# Nanobody mutants against a bacterial anti-sigma factor antagonist

The target is a bacterial anti-sigma factor antagonist.

Target sequence: MELTHRRLNRVDLIEVIGRVDAASAPQLKQLIESIFADGRYRIVLDLSKLEYISSPGLRVLIEARKKARDWKITDLEGGDVRIANLPPRIKEVFDLTGFSSLFEIYGDTVEAVGSF

Starting nanobody, numbered sequentially along the chain: EVQLVESGGGLVQPGGSLTLSCAASGSPISKYTMAWYRQAPGKKRELVAEINRAGSTYYMDSVKGRFTISRDNAKNSVYLQMNSLRAEDTAVYYCAAIEFLPGGSMVEHWGQGTLVTVSS

All structures and shifts in binding described here are computed, and none has been confirmed by measurement.

1. If the binder is changed by T33I+P102A, it is predicted to bind about as strongly as the parent, the best design so far. In CDR1, T33 grazes target S55, and the greasier isoleucine also reaches target L58 and T97, but only lightly. In CDR3, P102 has no lasting contact, while alanine just brushes target L102. These glancing contacts seem to add little, and the starting design remains the parent.

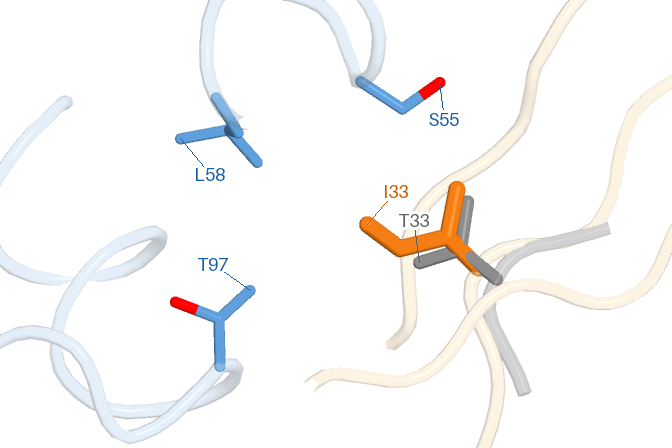
T33I beside target S55, L58 and T97, with the old side chain in gray, the new one in orange and target residues in blue. The close-ups each come from a single predicted structure, whose polar contacts are dashed; the text goes by what most predictions agree on, which may be fewer bonds.

2. S56E+P102A has a roughly neutral influence on predicted binding. In CDR2, S56 lies at the edge of target E92. Glutamate instead approaches target R89 and V93, without forming a salt bridge. CDR3 position 102 holds no steady contact as either proline or alanine. Neither change is kept.

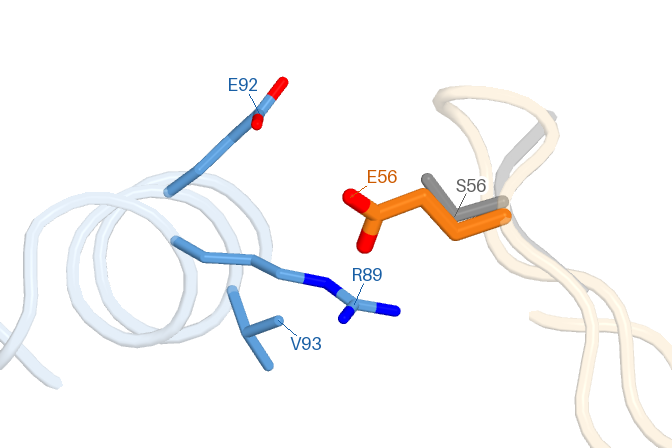
S56E with target R89, E92 and V93.

3. N52A+F100R: predicted binding deteriorates sharply versus the parent. Binder N52 in CDR2 only skims target L96, but F100 in CDR3 rests against a largely nonpolar patch of target L58, T97 and F99. The mutant cannot be placed reliably on the target. Putting a charge on that patch is a likely cost, though the two changes are not separated. Both are dropped.

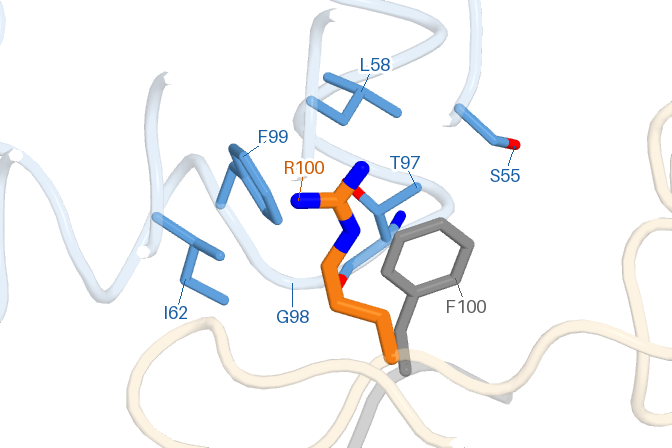
F100R laid onto the parent's pose, near target L58, I62, T97 and F99.

4. With A54L+M106P, the binder is expected to bind much less strongly. In the parent, A54 in CDR2 sits against target L96, and M106 in CDR3 lies along target S55 and R59. No dependable bound structure emerges for the mutant. Proline restricts the backbone and may distort CDR3, although this pair alone cannot show which change is responsible. The parent stays.

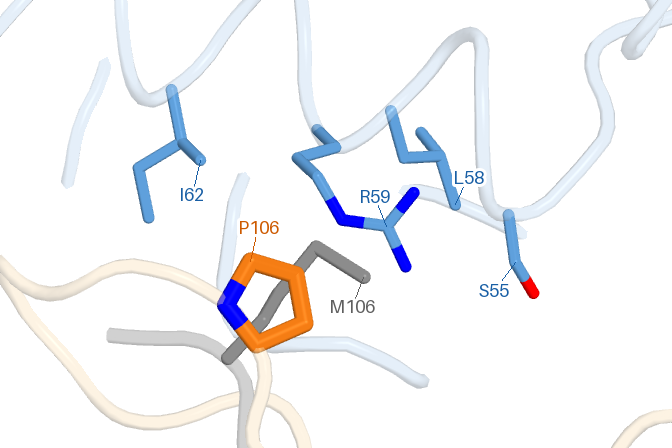
M106P with target S55, L58, R59 and I62.

5. G104Q+S105I, both in CDR3, strongly disfavors predicted binding. G104 lightly touches target I62, K66 and L102, and glutamine settles against L102. S105 grazes target I62 and K66, of which isoleucine keeps only K66. These contacts do not explain so large a loss; the loop may need glycine's backbone freedom. The pair is discarded.

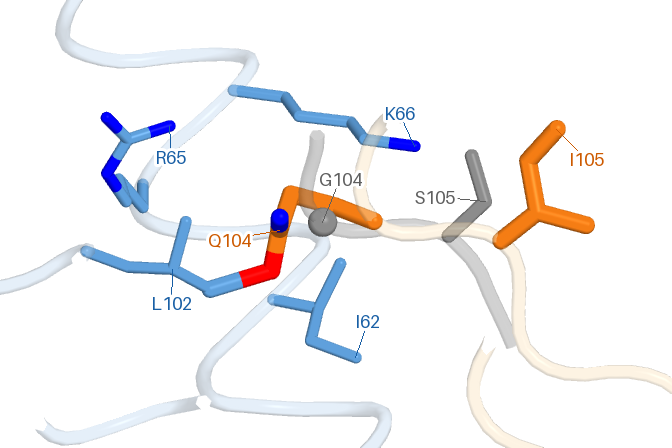
G104Q+S105I with target I62, R65, K66 and L102.

6. E50A+G104W: computed binding falls far below the parent's. E50 in CDR2 hydrogen-bonds to target Y52 and to both the side chain and backbone of target S55, which alanine's methyl group cannot do. Tryptophan adds great bulk where CDR3 passes close to target I62 and L102. The mutant has no trustworthy pose, and either change could be the cause. Neither is retained.

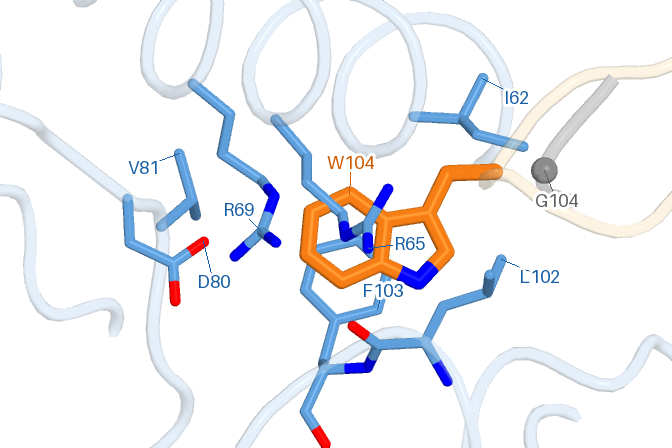
G104W laid onto the parent's pose, near target I62, R65, L102 and F103.

7. If the binder carries Y59Q+F100V, it is predicted to bind far more weakly. Y59 in CDR2 has only a faint contact with target R19, which glutamine loses. Valine at binder position 100 meets target I62 but gives up the ring's packing against target L58, T97 and F99. The pose shifts, and binder A54 loses its packing on target L96. Valine is probably too short to cover the patch, and the parent is unchanged.

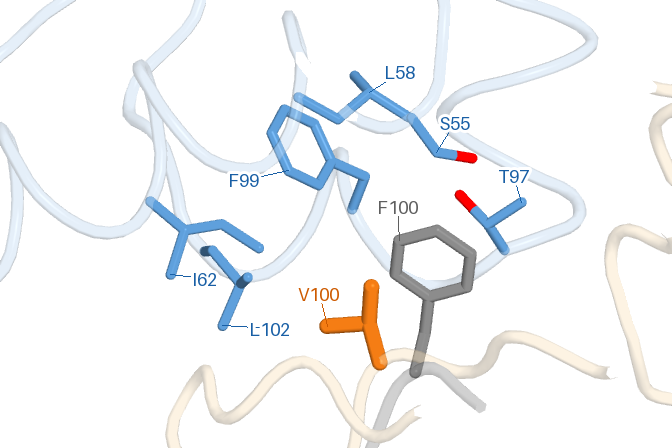
F100V with target L58, I62, T97 and F99.

8. G55R+E99R weighs heavily against binding in the prediction. Neither G55 in CDR2 nor E99 in CDR3 steadily touches the target, and the mutant's placement is uncertain, so contacts offer no explanation. The arginines might disturb the loops, or their charge might suit a surface bearing target R19 and R59 poorly. Both are left behind.

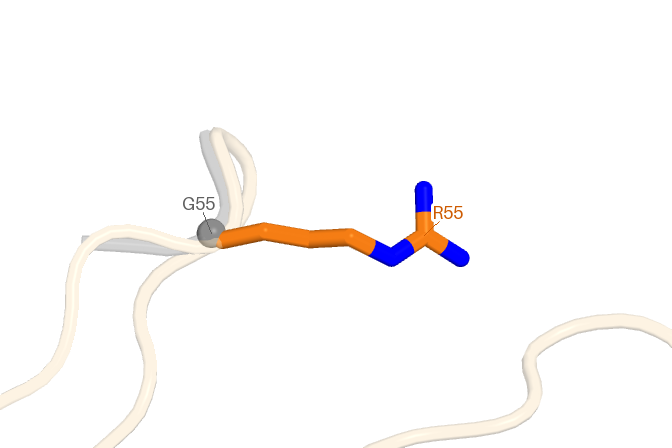
G55R, with no target residue close enough to be drawn.

9. G103M+G104D: modelled binding deteriorates versus the parent. In CDR3, position 103 trades a light touch on target L102 for one on target K66. D104 turns glycine's faint contacts into packing against target I62, K66 and L102, adding a salt bridge to target R65 and a backbone hydrogen bond to K66. The richer contacts do not account for the decline, which may reflect the strain of replacing both glycines. The parent stands.

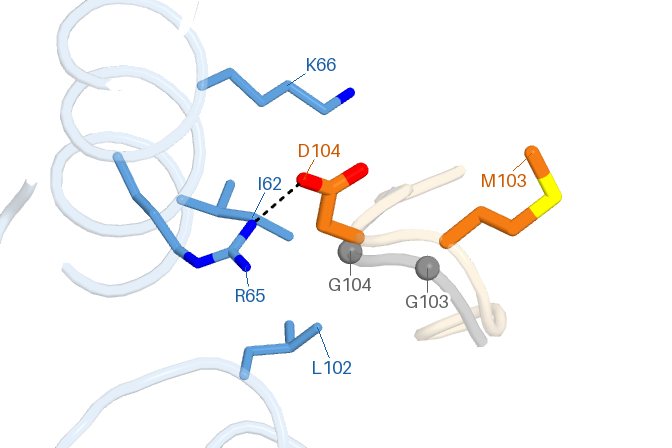
G103M+G104D with target I62, R65, K66 and L102.

10. Given E50T+Y58M, the binder is expected to hold the target much less strongly. Both positions are in CDR2, where E50 hydrogen-bonds to target Y52 and S55, and Y58 lies against target D21 and Y52 with a hydrogen bond to D21. No reliable complex is obtained. Threonine probably lacks glutamate's reach, and methionine has neither tyrosine's ring nor its hydroxyl. Neither is adopted.

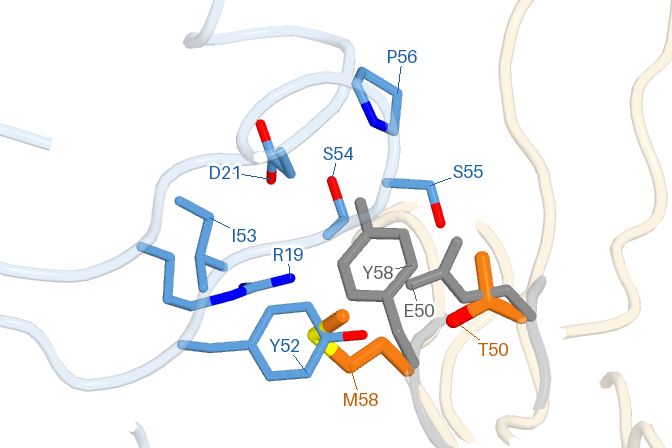
E50T+Y58M laid onto the parent's pose, near target D21, Y52, S54 and S55.

11. E50S+Y58W, at the same CDR2 positions, greatly disfavors computed binding. Again the mutant cannot be positioned with confidence. Tryptophan preserves an aromatic ring where the parent meets target D21 and Y52, but serine is probably too short to reproduce the hydrogen bonds to target S55. Loss of binder E50 is the common thread with mutants 6 and 10, though it is never tested alone. The pair is dropped.

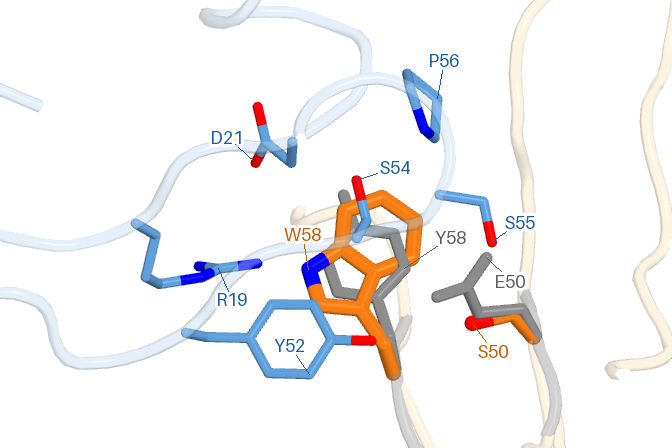
E50S+Y58W laid onto the parent's pose, near target D21, Y52, S54 and S55.

12. S56E+E108D: predicted binding improves over the parent. Where S56 in CDR2 only grazes target E92, glutamate now lies against target Y52 and forms a salt bridge with target R89. In CDR3, the shorter D108 preserves the salt bridge to target R59. Binder L47, E50 and M106 gain packing on target A22, S55 and I62, respectively. S56E is also part of the neutral mutant 2, so the gain may depend on E108D or on the combination. This mutant becomes the parent.

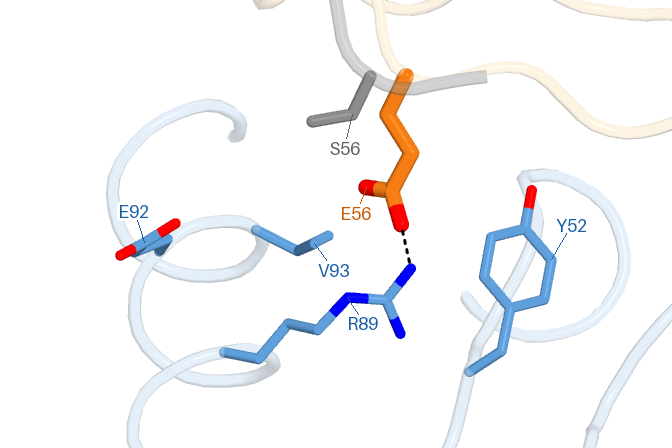
S56E with target Y52, R89, E92 and V93.

13. If the new parent is changed by E56Q+Y58D, it is predicted to bind about as strongly as before. In CDR2, Q56 stays against target Y52 but loses the salt bridge to target R89. D58 keeps tyrosine's contacts with target Y52 and S54 and pairs with target R19, while sitting near the like charge of target D21. Gains and losses may cancel, and the parent keeps E56 and Y58.

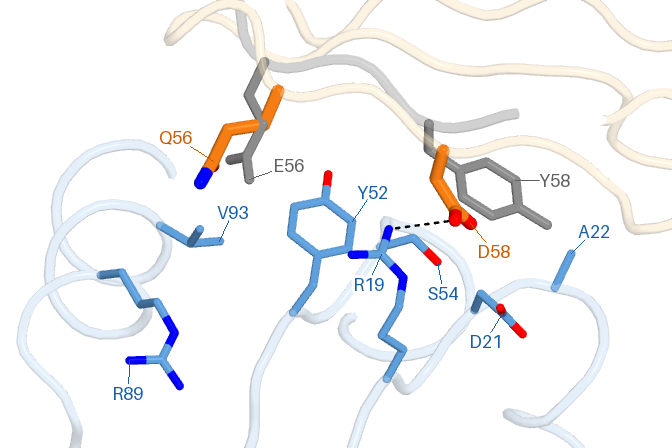
E56Q+Y58D with target R19, D21, Y52, S54 and R89.

14. I98Y+F100H, within CDR3, strongly disfavors modelled binding. In the parent, I98 just reaches target S55, while F100 covers target L58, T97 and F99. The mutant yields no convincing pose. Histidine is smaller and more polar than phenylalanine and probably suits that patch less well, but the bulky tyrosine may also contribute. Neither is kept.

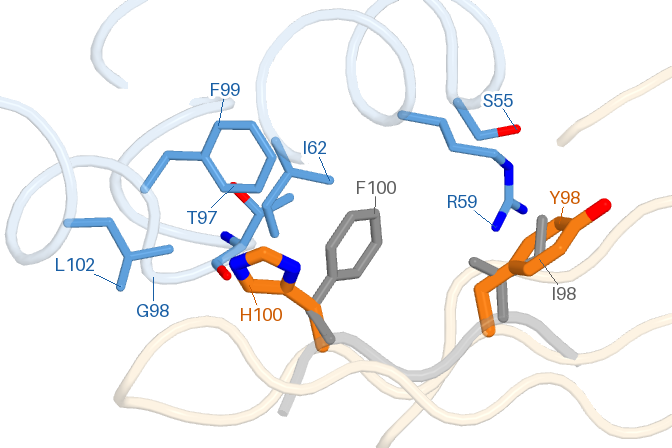
I98Y+F100H laid onto the parent's pose, near target S55, I62, T97 and F99.

15. E56Y+D108R: expected binding drops steeply from the parent's. The changes remove the acids that pair with target R89 from CDR2 and target R59 from CDR3. The mutant's own contacts are unknown, since its pose is unreliable. In the parent's arrangement, binder R108 would face target R59, making repulsion a plausible cause. The parent is retained.

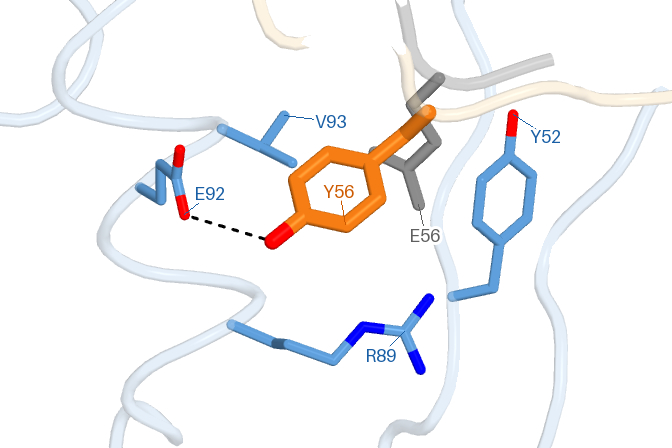
E56Y with target Y52, R89, E92 and V93.

16. With I98Y+G104A, the binder is predicted to bind far less strongly. Both CDR3 positions firm up light contacts, Y98 against target S55 and A104 against target L102. However, framework residue L47 loses its packing on target A22 and P56, and binder E56 comes near the like charge of target E92. Binder E50 gains a hydrogen bond to target Y52 but loses packing on target S55. Extra bulk in CDR3 may unsettle the rest of the interface. Both changes are discarded.

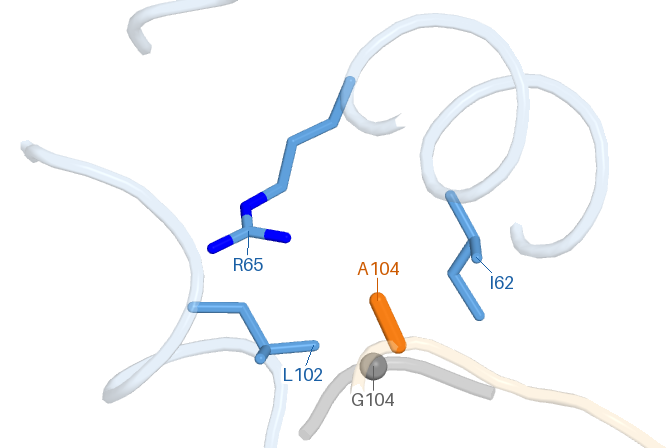
G104A with target I62, R65 and L102.

17. G103W+M106W in CDR3 disfavors predicted binding. Despite its size, W103 only brushes target R65 and L102, as glycine does. M106 lies against target L58, R59 and I62; tryptophan keeps the latter two and exchanges L58 for target E63. Some packing is gained elsewhere, so the contacts do not clearly explain the loss. The loop may accommodate the large rings poorly, and the parent stays.

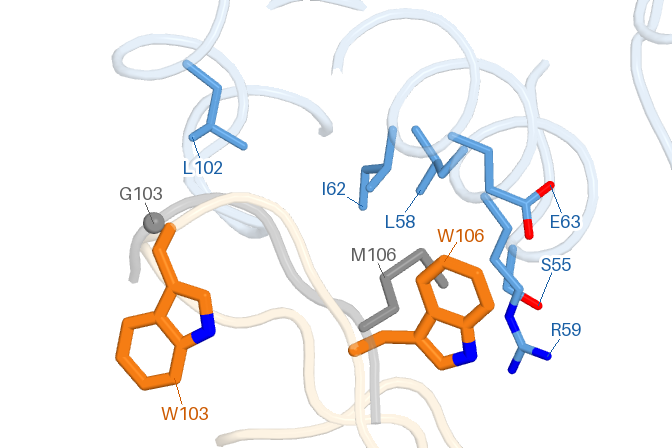
G103W+M106W with target L58, R59, I62, E63 and L102.

18. E50K+Y58T: computed binding deteriorates greatly versus the parent. In CDR2, lysine cannot accept the hydrogen bonds that E50 takes from target S55, and threonine offers less surface than Y58 to target D21, Y52 and S54. No credible pose is found. Since mutant 13 tolerates losing the ring at binder position 58, the charge reversal at 50 is the likelier cause. Neither change goes forward.

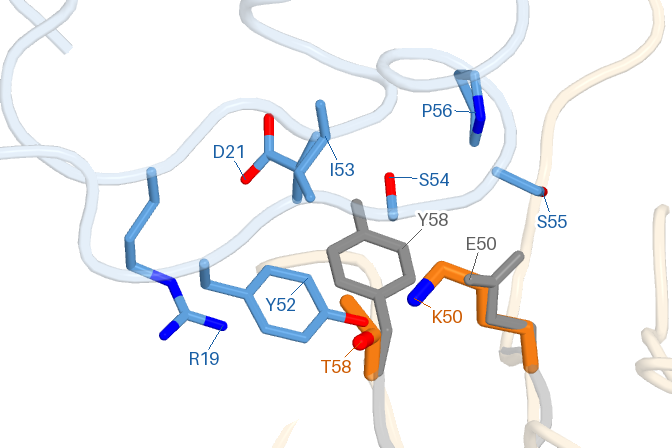
E50K+Y58T laid onto the parent's pose, near target D21, Y52, S54 and S55.

19. If the binder is changed by A54L+M106V, it is predicted to bind more strongly. In CDR2, the parent's A54 scarcely reaches target L96, whereas leucine packs against both L96 and E92 on that target helix. In CDR3, valine gives up methionine's close packing and only skims target R59 and I62. Binder R53, Y58 and F100 gain packing on target L96, A22 and S55, respectively. Leucine may fill a gap while valine lets its neighbors settle, but their shares cannot be separated. The result also points to proline as the problem in mutant 4, albeit on a different parent. Both changes are kept.

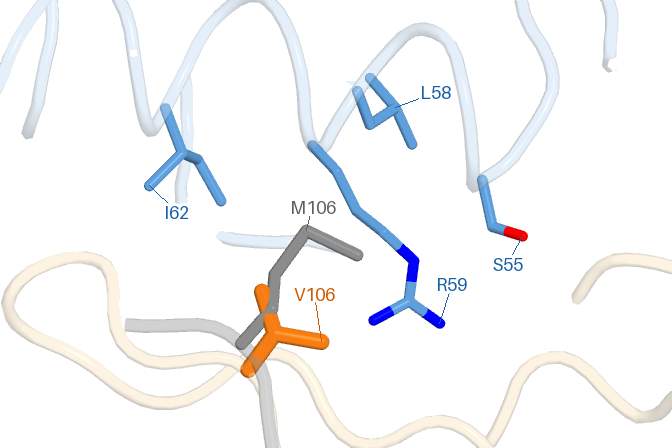
M106V with target S55, L58, R59 and I62.

The best design overall is mutant 19, which carries A54L+S56E+M106V+E108D relative to the start. Its interface is modelled with confidence, and its predicted binding is far better than the starting design's.

Final sequence: EVQLVESGGGLVQPGGSLTLSCAASGSPISKYTMAWYRQAPGKKRELVAEINRLGETYYMDSVKGRFTISRDNAKNSVYLQMNSLRAEDTAVYYCAAIEFLPGGSVVDHWGQGTLVTVSS

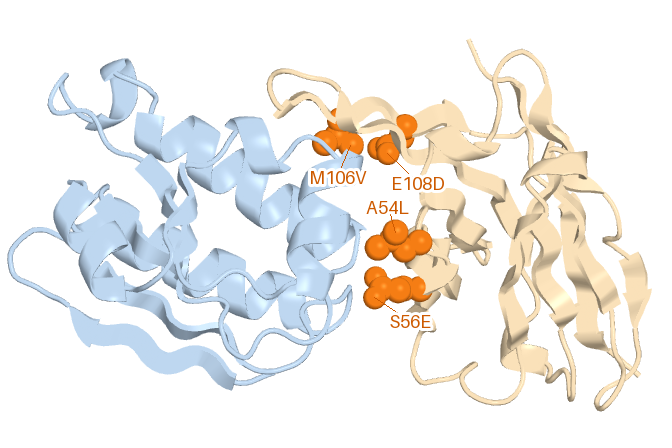
The whole final complex, with the target in pale blue, the binder in pale orange and the side chains that differ from the start as orange spheres.

Against this target, the predictions favor a polar anchor in CDR2 and a hydrophobic one in CDR3. Binder E50 has the length and the hydrogen-bond acceptors to engage the side chain and backbone of target S55. Binder F100 spreads a nonpolar ring over target S55, L58, I62, T97 and F99. Every mutant replacing either is predicted to bind far worse, though each also carries a second change.

Around these anchors, the predictions favor an acid at binder position 108 facing target R59, and leucine at 54 against target E92 and L96, together with a compact valine at binder position 106. Further support comes from binder R53, which hydrogen-bonds to the backbone of target L96, and from binder L47 and I98 against target P56 and S55. Binder positions 56 and 58 appear more adaptable. Y58 covers target D21, A22 and Y52, yet E56Q+Y58D is about neutral, and the salt bridge from E56 is not among the final model's main contacts.

The predictions argue against positive charge at binder positions 50, 100 and 108, tyrosine at 98, and proline or tryptophan at 106. They also favor leaving binder G103 and G104 intact, since every mutant that replaces either scores as a weaker predicted binder, even when it gains contacts.